Biochemist: The target is a helix-turn-helix type 11 domain-containing protein from Puia: MKHYLNLLLRLDQFIRLKGTGSPPEFARKMGISERSLYEYLKVLKELGAPIRFSRQDHSYYYEIEGQFHISFQ

The starting nanobody, numbered sequentially along its chain, is: QVQLQESGGGLVQAGGSLRLSCAASGRTISDYAMGWFRQAPGKEREFVAAISGSGDVTKYVDSVKGRFTISRDNSKNTVYLEMNSLKPEDTAVYYCGAVEYFVGDGSSPSDYDYWGQGTQVTVSS

The two are predicted to dock like this:
Amino acid sequence: MKHYLNLLLRLDQFIRLKGTGSPPEFARKMGISERSLYEYLKVLKELGAPIRFSRQDHSYYYEIEGQFHISFQ
Amino acid sequence: QVQLQESGGGLVQAGGSLRLSCAASGRTISDYAMGWFRQAPGKEREFVAAISGSGDVTKYVDSVKGRFTISRDNSKNTVYLEMNSLKPEDTAVYYCGAVEYFVGDGSSPSDYDYWGQGTQVTVSS
Repeated sequence: MKHYLNLLLRLDQFIRLKGTGSPPEFARKMGISERSLYEYLKVLKELGAPIRFSRQDHSYYYEIEGQFHISFQ
Repeated sequence: QVQLQESGGGLVQAGGSLRLSCAASGRTISDYAMGWFRQAPGKEREFVAAISGSGDVTKYVDSVKGRFTISRDNSKNTVYLEMNSLKPEDTAVYYCGAVEYFVGDGSSPSDYDYWGQGTQVTVSS
């Protein structure tokens, strides 16, 4: 659970900063398979993240600015 | 500006096989991610199969695993759905969808920017 959430937060950070590259490049930066990358993107999208890909920026990005938040009490 | 044309549908008896094709034209899209969906009357369009632009990553709905195979031929800008062991519940209009890169895993209609017109598949018992 904690490792999985940390991967989602790292994915969110790369997308928010527009530093992902294409799917193979993003998977490589994350140290995961391309298949796993798509599974994590689906999770973010189901949580409401408005993910798009920009050819101009060569990156995934959020169409509407936002941030994924997980907090512990 | 991408146009998609499905073909290969028809009437087939249960246990039979069909091969659907989705040919892309317009702008060059030889490496677009692609998917197949189907829609029975009165139902929402449901996911069948998806393939990444490279062809290296595929996904299937559980009900078609082992029976359907998605593949691509980028030299022809075409994606195929090979359907074997067809069942009456596979009866639907089959649509192909396309997008430059998946923003999910390809299993949602909202993952796609372009759609074909559909091809009817009817499986008789």

Structural biologist: All structures and outcomes here are computed, and none is measured.

Biochemist: Does V to D at position 57 weaken or strengthen the binder's grip?

Structural biologist: It is predicted to weaken it greatly. V57, in CDR2, rests against the target's helical residues E34, R35 and Y38, whereas the mutant has no reliable pose. Aspartate probably sacrifices nonpolar contact and brings a repelling charge near E34.

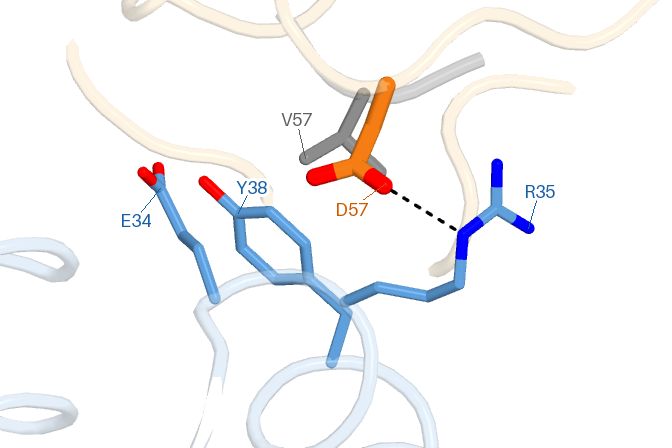
V to D at position 57 beside target E34, R35 and Y38, with the old side chain gray, the new orange and target residues blue. Here and below, any dashes link polar atoms that lie close in one sampled model; the discussion ignores those that don't recur across predictions.

Biochemist: How does S to D at position 107 look for binding?

Structural biologist: Very poor, by prediction. S107, in CDR3, only grazes the target's K42. An acid near a lysine sounds attractive, but the mutant cannot be placed confidently, and that slight contact doesn't explain why.

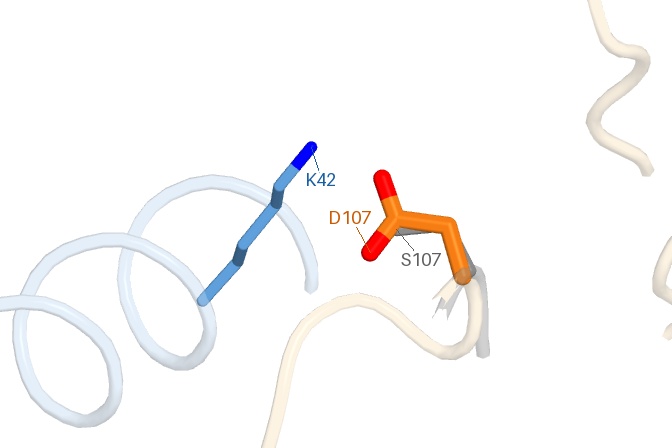
S to D at position 107 near target K42, overlaid on the earlier pose.

Biochemist: Does Y to S at position 101 favour or disfavour binding?

Structural biologist: It disfavours predicted binding. This CDR3 tyrosine lies against the target's S22, P23 and F53. With serine the pose becomes uncertain, perhaps because so small a side chain cannot cover the proline and phenylalanine rings.

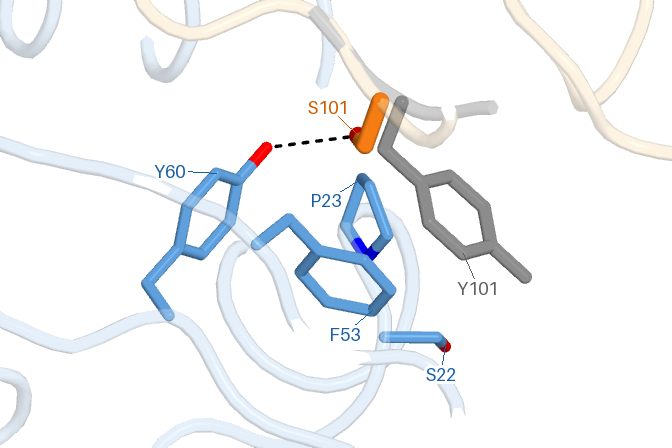
Y to S at position 101, with target S22, P23, F53 and Y60.

Biochemist: If the incumbent, still the starting design, acquires G to R at position 104, which way does binding move?

Structural biologist: Steeply downward, the prediction says. G104 in CDR3 skims the target's Y38, L41 and K42, and no convincing pose emerges with arginine. There may be little room for a side chain along that helix.

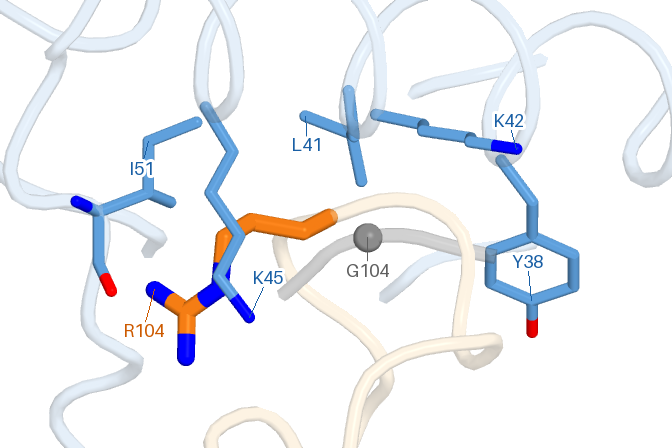
G to R at position 104, overlaid on the earlier pose near target Y38, L41 and K42.

Biochemist: Weaker or stronger with S to D at position 52?

Structural biologist: Much weaker, as modelled. The binder's S52, in CDR2, sits against the target's Y38, and the mutant lacks a dependable pose. A carboxylate pressed against an aromatic ring would plausibly lose water without gaining a partner.

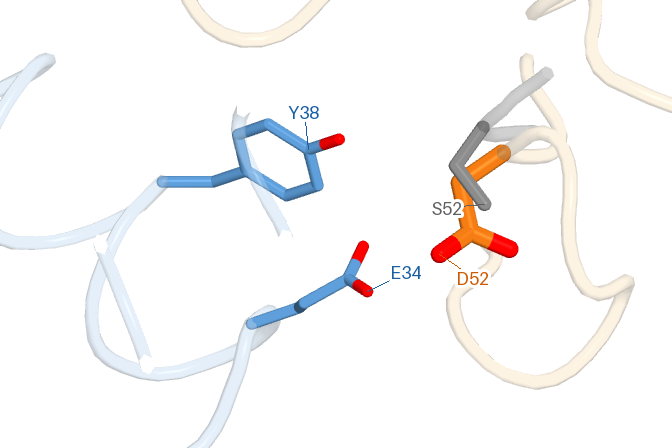
S to D at position 52, with target E34 and Y38.

Biochemist: What does F to Y at position 102 do to the grip?

Structural biologist: It sharply weakens the predicted grip. F102 in CDR3 packs against the target's Y38 and makes a backbone hydrogen bond with its Y60. Tyrosine adds only a hydroxyl, yet the pose becomes unreliable, suggesting a snug site with no place for that polar group.

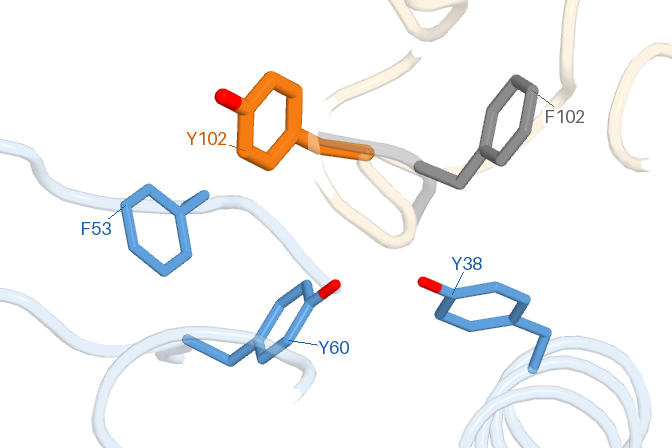
F to Y at position 102 among target Y38, F53 and Y60.

Biochemist: How does E to W at position 100 look?

Structural biologist: Unremarkable, with computed binding about unchanged. E100 in CDR3 lies against the target's loop residue R55 and forms a salt bridge with it. Tryptophan gives up the bridge but touches both R55 and F53, while the binder's Y32 gains a hydrogen bond to R55. Gains and losses seem to cancel, and the incumbent stays.

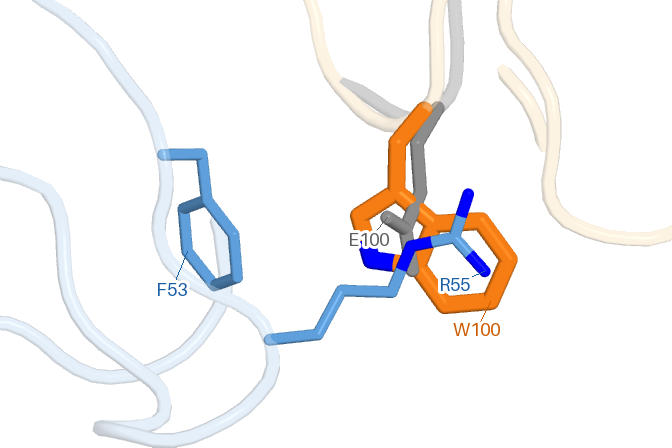
E to W at position 100, with target F53 and R55.

Biochemist: Does E to Y at position 100 favour or disfavour binding?

Structural biologist: It favours predicted binding, and this mutant becomes the incumbent. Tyrosine also trades the salt bridge for packing against the target's F53 and R55. Aromatic rings suit both phenylalanine and arginine's flat, charged end. Tyrosine may fit better than tryptophan, though the contacts don't show why.

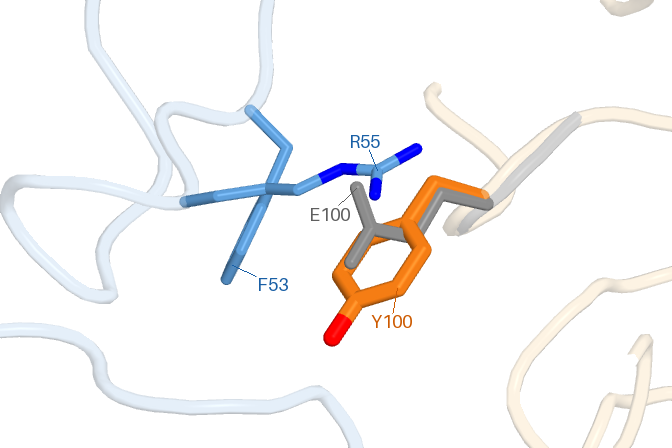
E to Y at position 100, with target F53 and R55.

Biochemist: Suppose this incumbent takes D to N at position 111. Where does binding go?

Structural biologist: Downward, in the prediction. D111 in CDR3 forms a salt bridge with the target's K45, which neutral asparagine hardly reaches. The binder's D105 also loses contact with target Y38, although its V103 picks up target Y60. With the shape so similar, the missing charge is the likely cause.

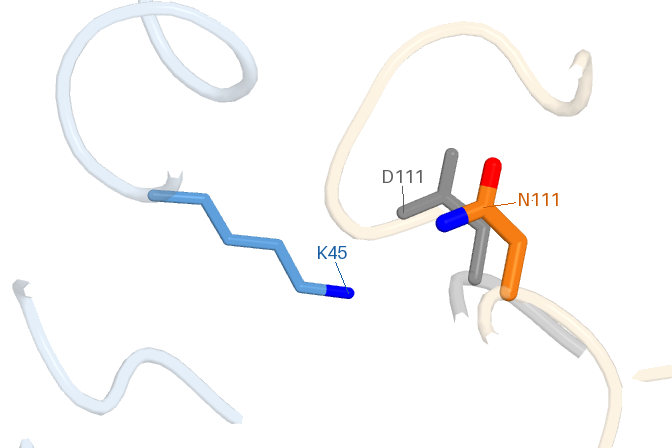
D to N at position 111 beside target K45.

Biochemist: Weaker or stronger with Y to M at position 100?

Structural biologist: Far weaker, as computed. Methionine still meets the target's F53 and R55, and the binder's V103 gains target Y60, so the contacts alone don't explain it. A flexible chain may be a poor substitute for a flat ring here.

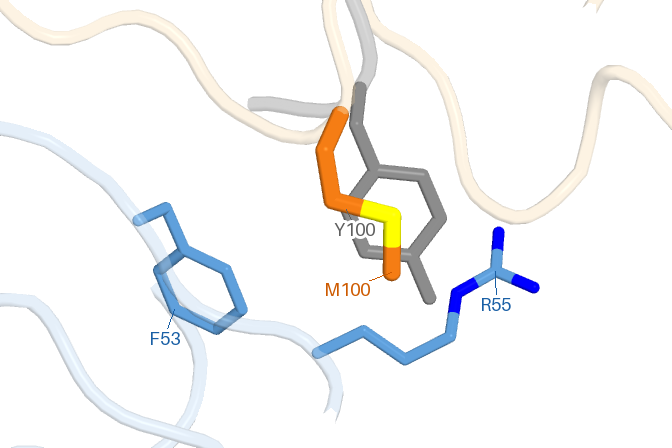
Y to M at position 100, with target F53 and R55.

Biochemist: Does S to F at position 108 weaken or strengthen the grip?

Structural biologist: It is expected to weaken it. S108 in CDR3 brushes the target's K45, while phenylalanine leans on K42 instead. The ring might disturb a lysine that pairs with the binder's D105, but no loss of that bridge appears, so the cause is unclear.

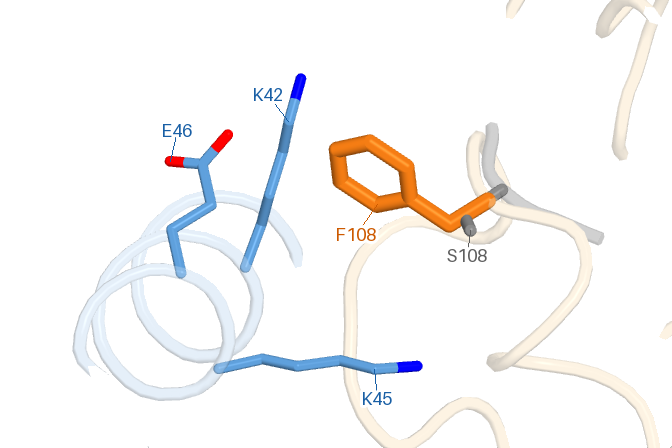
S to F at position 108, with target K42, K45 and E46.

Biochemist: How does D to T at position 111 look?

Structural biologist: Very poor; modelled binding deteriorates badly. As with asparagine, the salt bridge to target K45 goes, binder D105 leaves target Y38, and binder V103 gains target Y60. This time the binder's S110 also loses a hydrogen bond to K45, which may account for the larger drop.

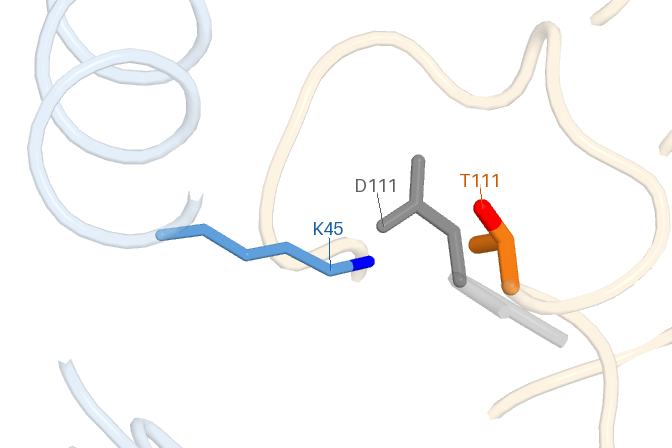
D to T at position 111 beside target K45.

Biochemist: Does Y to H at position 101 favour or disfavour binding?

Structural biologist: It favours binding in the prediction, so H101 joins Y100 in the incumbent. Histidine keeps the packing against the target's P23 and F53 and lets go of S22. Given the serine result, a ring seems useful here, and a compact one may settle more comfortably.

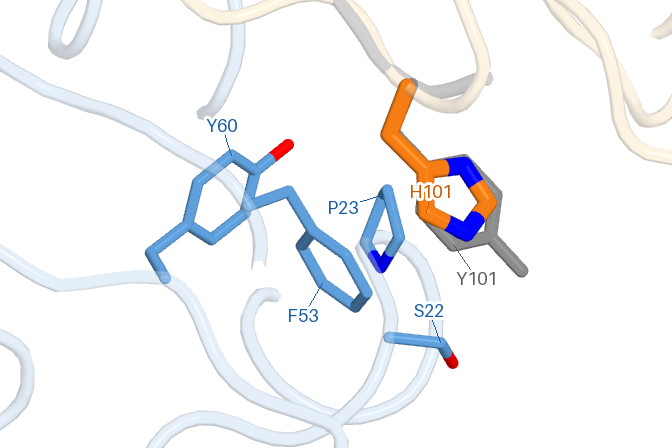
Y to H at position 101, with target S22, P23, F53 and Y60.

Biochemist: If the incumbent gains G to Y at position 104, which way does binding move?

Structural biologist: Far downward, by prediction. Where glycine lightly touches the target's Y38, L41 and K42, tyrosine presses on L41 and K45. The binder's D105 loses its packing against Y38 and K42, and its S110 loses a hydrogen bond to K45. The added bulk appears to push the loop out of place.

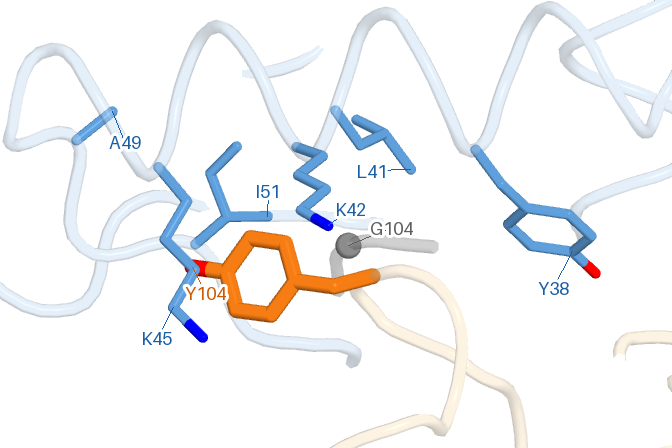
G to Y at position 104, with target Y38, L41, K42 and K45.

Biochemist: Weaker or stronger with V to P at position 103?

Structural biologist: Stronger, as modelled, and the incumbent keeps this swap too. V103 in CDR3 contacts the target's strand residues I51 and R52, while proline retains only I51. The contacts don't explain the gain, but proline restricts the backbone and may hold the loop in its binding shape.

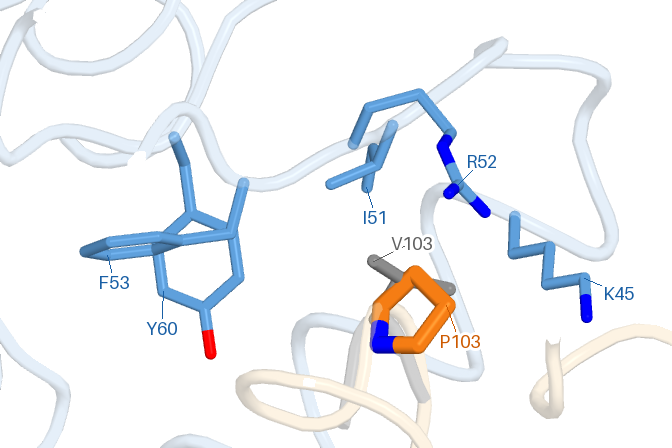
V to P at position 103, with target I51, R52, F53 and Y60.

Biochemist: Does D to Y at position 105 weaken or strengthen the grip?

Structural biologist: It is predicted to weaken it severely. D105 in CDR3 rests on the target's Y38 and K42 and forms a salt bridge with that lysine. Tyrosine touches both and adds E39, but the extra packing apparently cannot replace the charge pair.

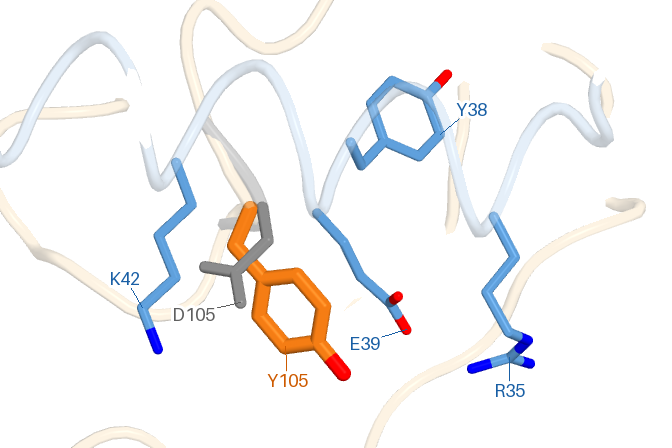
D to Y at position 105, with target R35, Y38, E39 and K42.

Biochemist: How does D to W at position 105 look?

Structural biologist: Very poor for computed binding. Tryptophan preserves contact with the target's Y38 and K42 but again forfeits the salt bridge. That points to a need for the charge, although both rings could also be too bulky.

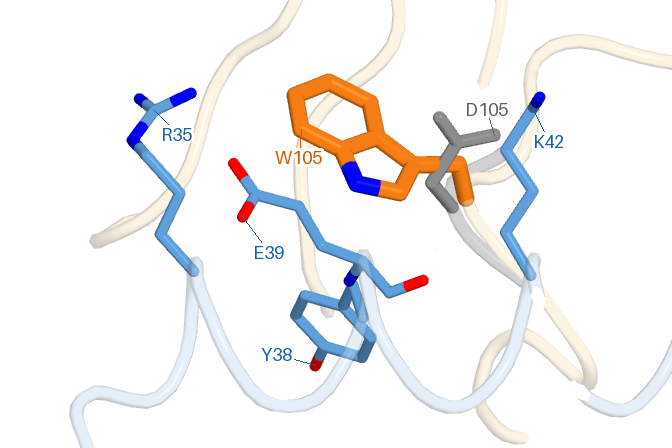
D to W at position 105, with target R35, Y38, E39 and K42.

Biochemist: Does G to D at position 104 favour or disfavour binding?

Structural biologist: It strongly disfavours predicted binding. Glycine's light contact with the target's Y38, L41 and K42 gives way to no trustworthy pose. Positive, aromatic and negative replacements all fare badly, so the loop probably needs glycine's small size or backbone freedom.

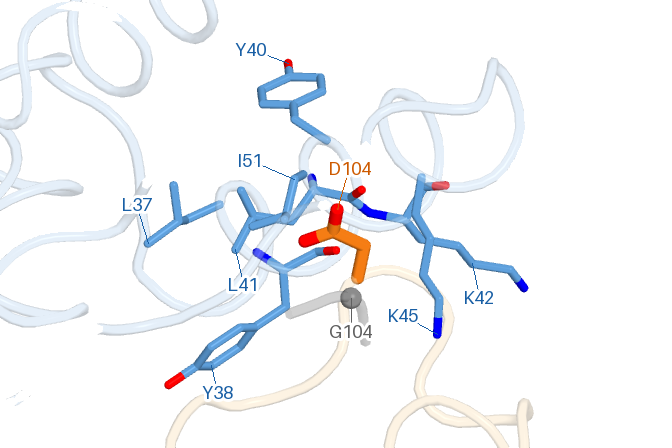
G to D at position 104, overlaid on the earlier pose near target Y38, L41 and K42.

Biochemist: Which design is best overall?

Structural biologist: The incumbent, carrying E to Y at position 100, Y to H at position 101 and V to P at position 103. It has a confidently modelled interface and far better predicted binding than the start: QVQLQESGGGLVQAGGSLRLSCAASGRTISDYAMGWFRQAPGKEREFVAAISGSGDVTKYVDSVKGRFTISRDNSKNTVYLEMNSLKPEDTAVYYCGAVYHFPGDGSSPSDYDYWGQGTQVTVSS

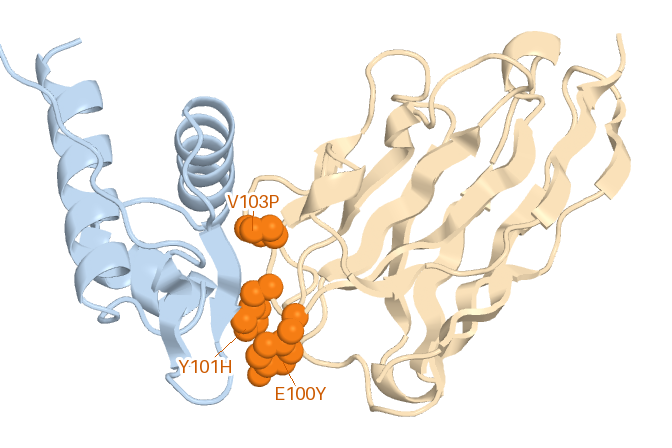
The final complex, with the target pale blue, the binder pale orange and the changed side chains as orange spheres.

Biochemist: So what does this target want from a binder?

Structural biologist: The predictions favour rings at the beginning of CDR3: tyrosine at 100 against the target's F53 and R55, histidine at 101 against P23 and F53, phenylalanine at 102 against Y38, and proline at 103 against I51. Glycine should follow at 104. Aspartates at 105 and 111 pair with the target's K42 and K45, with the binder's S110 also hydrogen bonding to K45. In CDR2, uncharged S52 and V57 suit the helix around the target's Y38.

They disfavour new acids at binder positions 52, 57, 104 and 107, methionine at 100, serine at 101, an extra hydroxyl at 102, and bulk at 104 or 108. The salt bridge to the target's R55 can be traded for a well-fitting ring, but those to its lysines are best kept.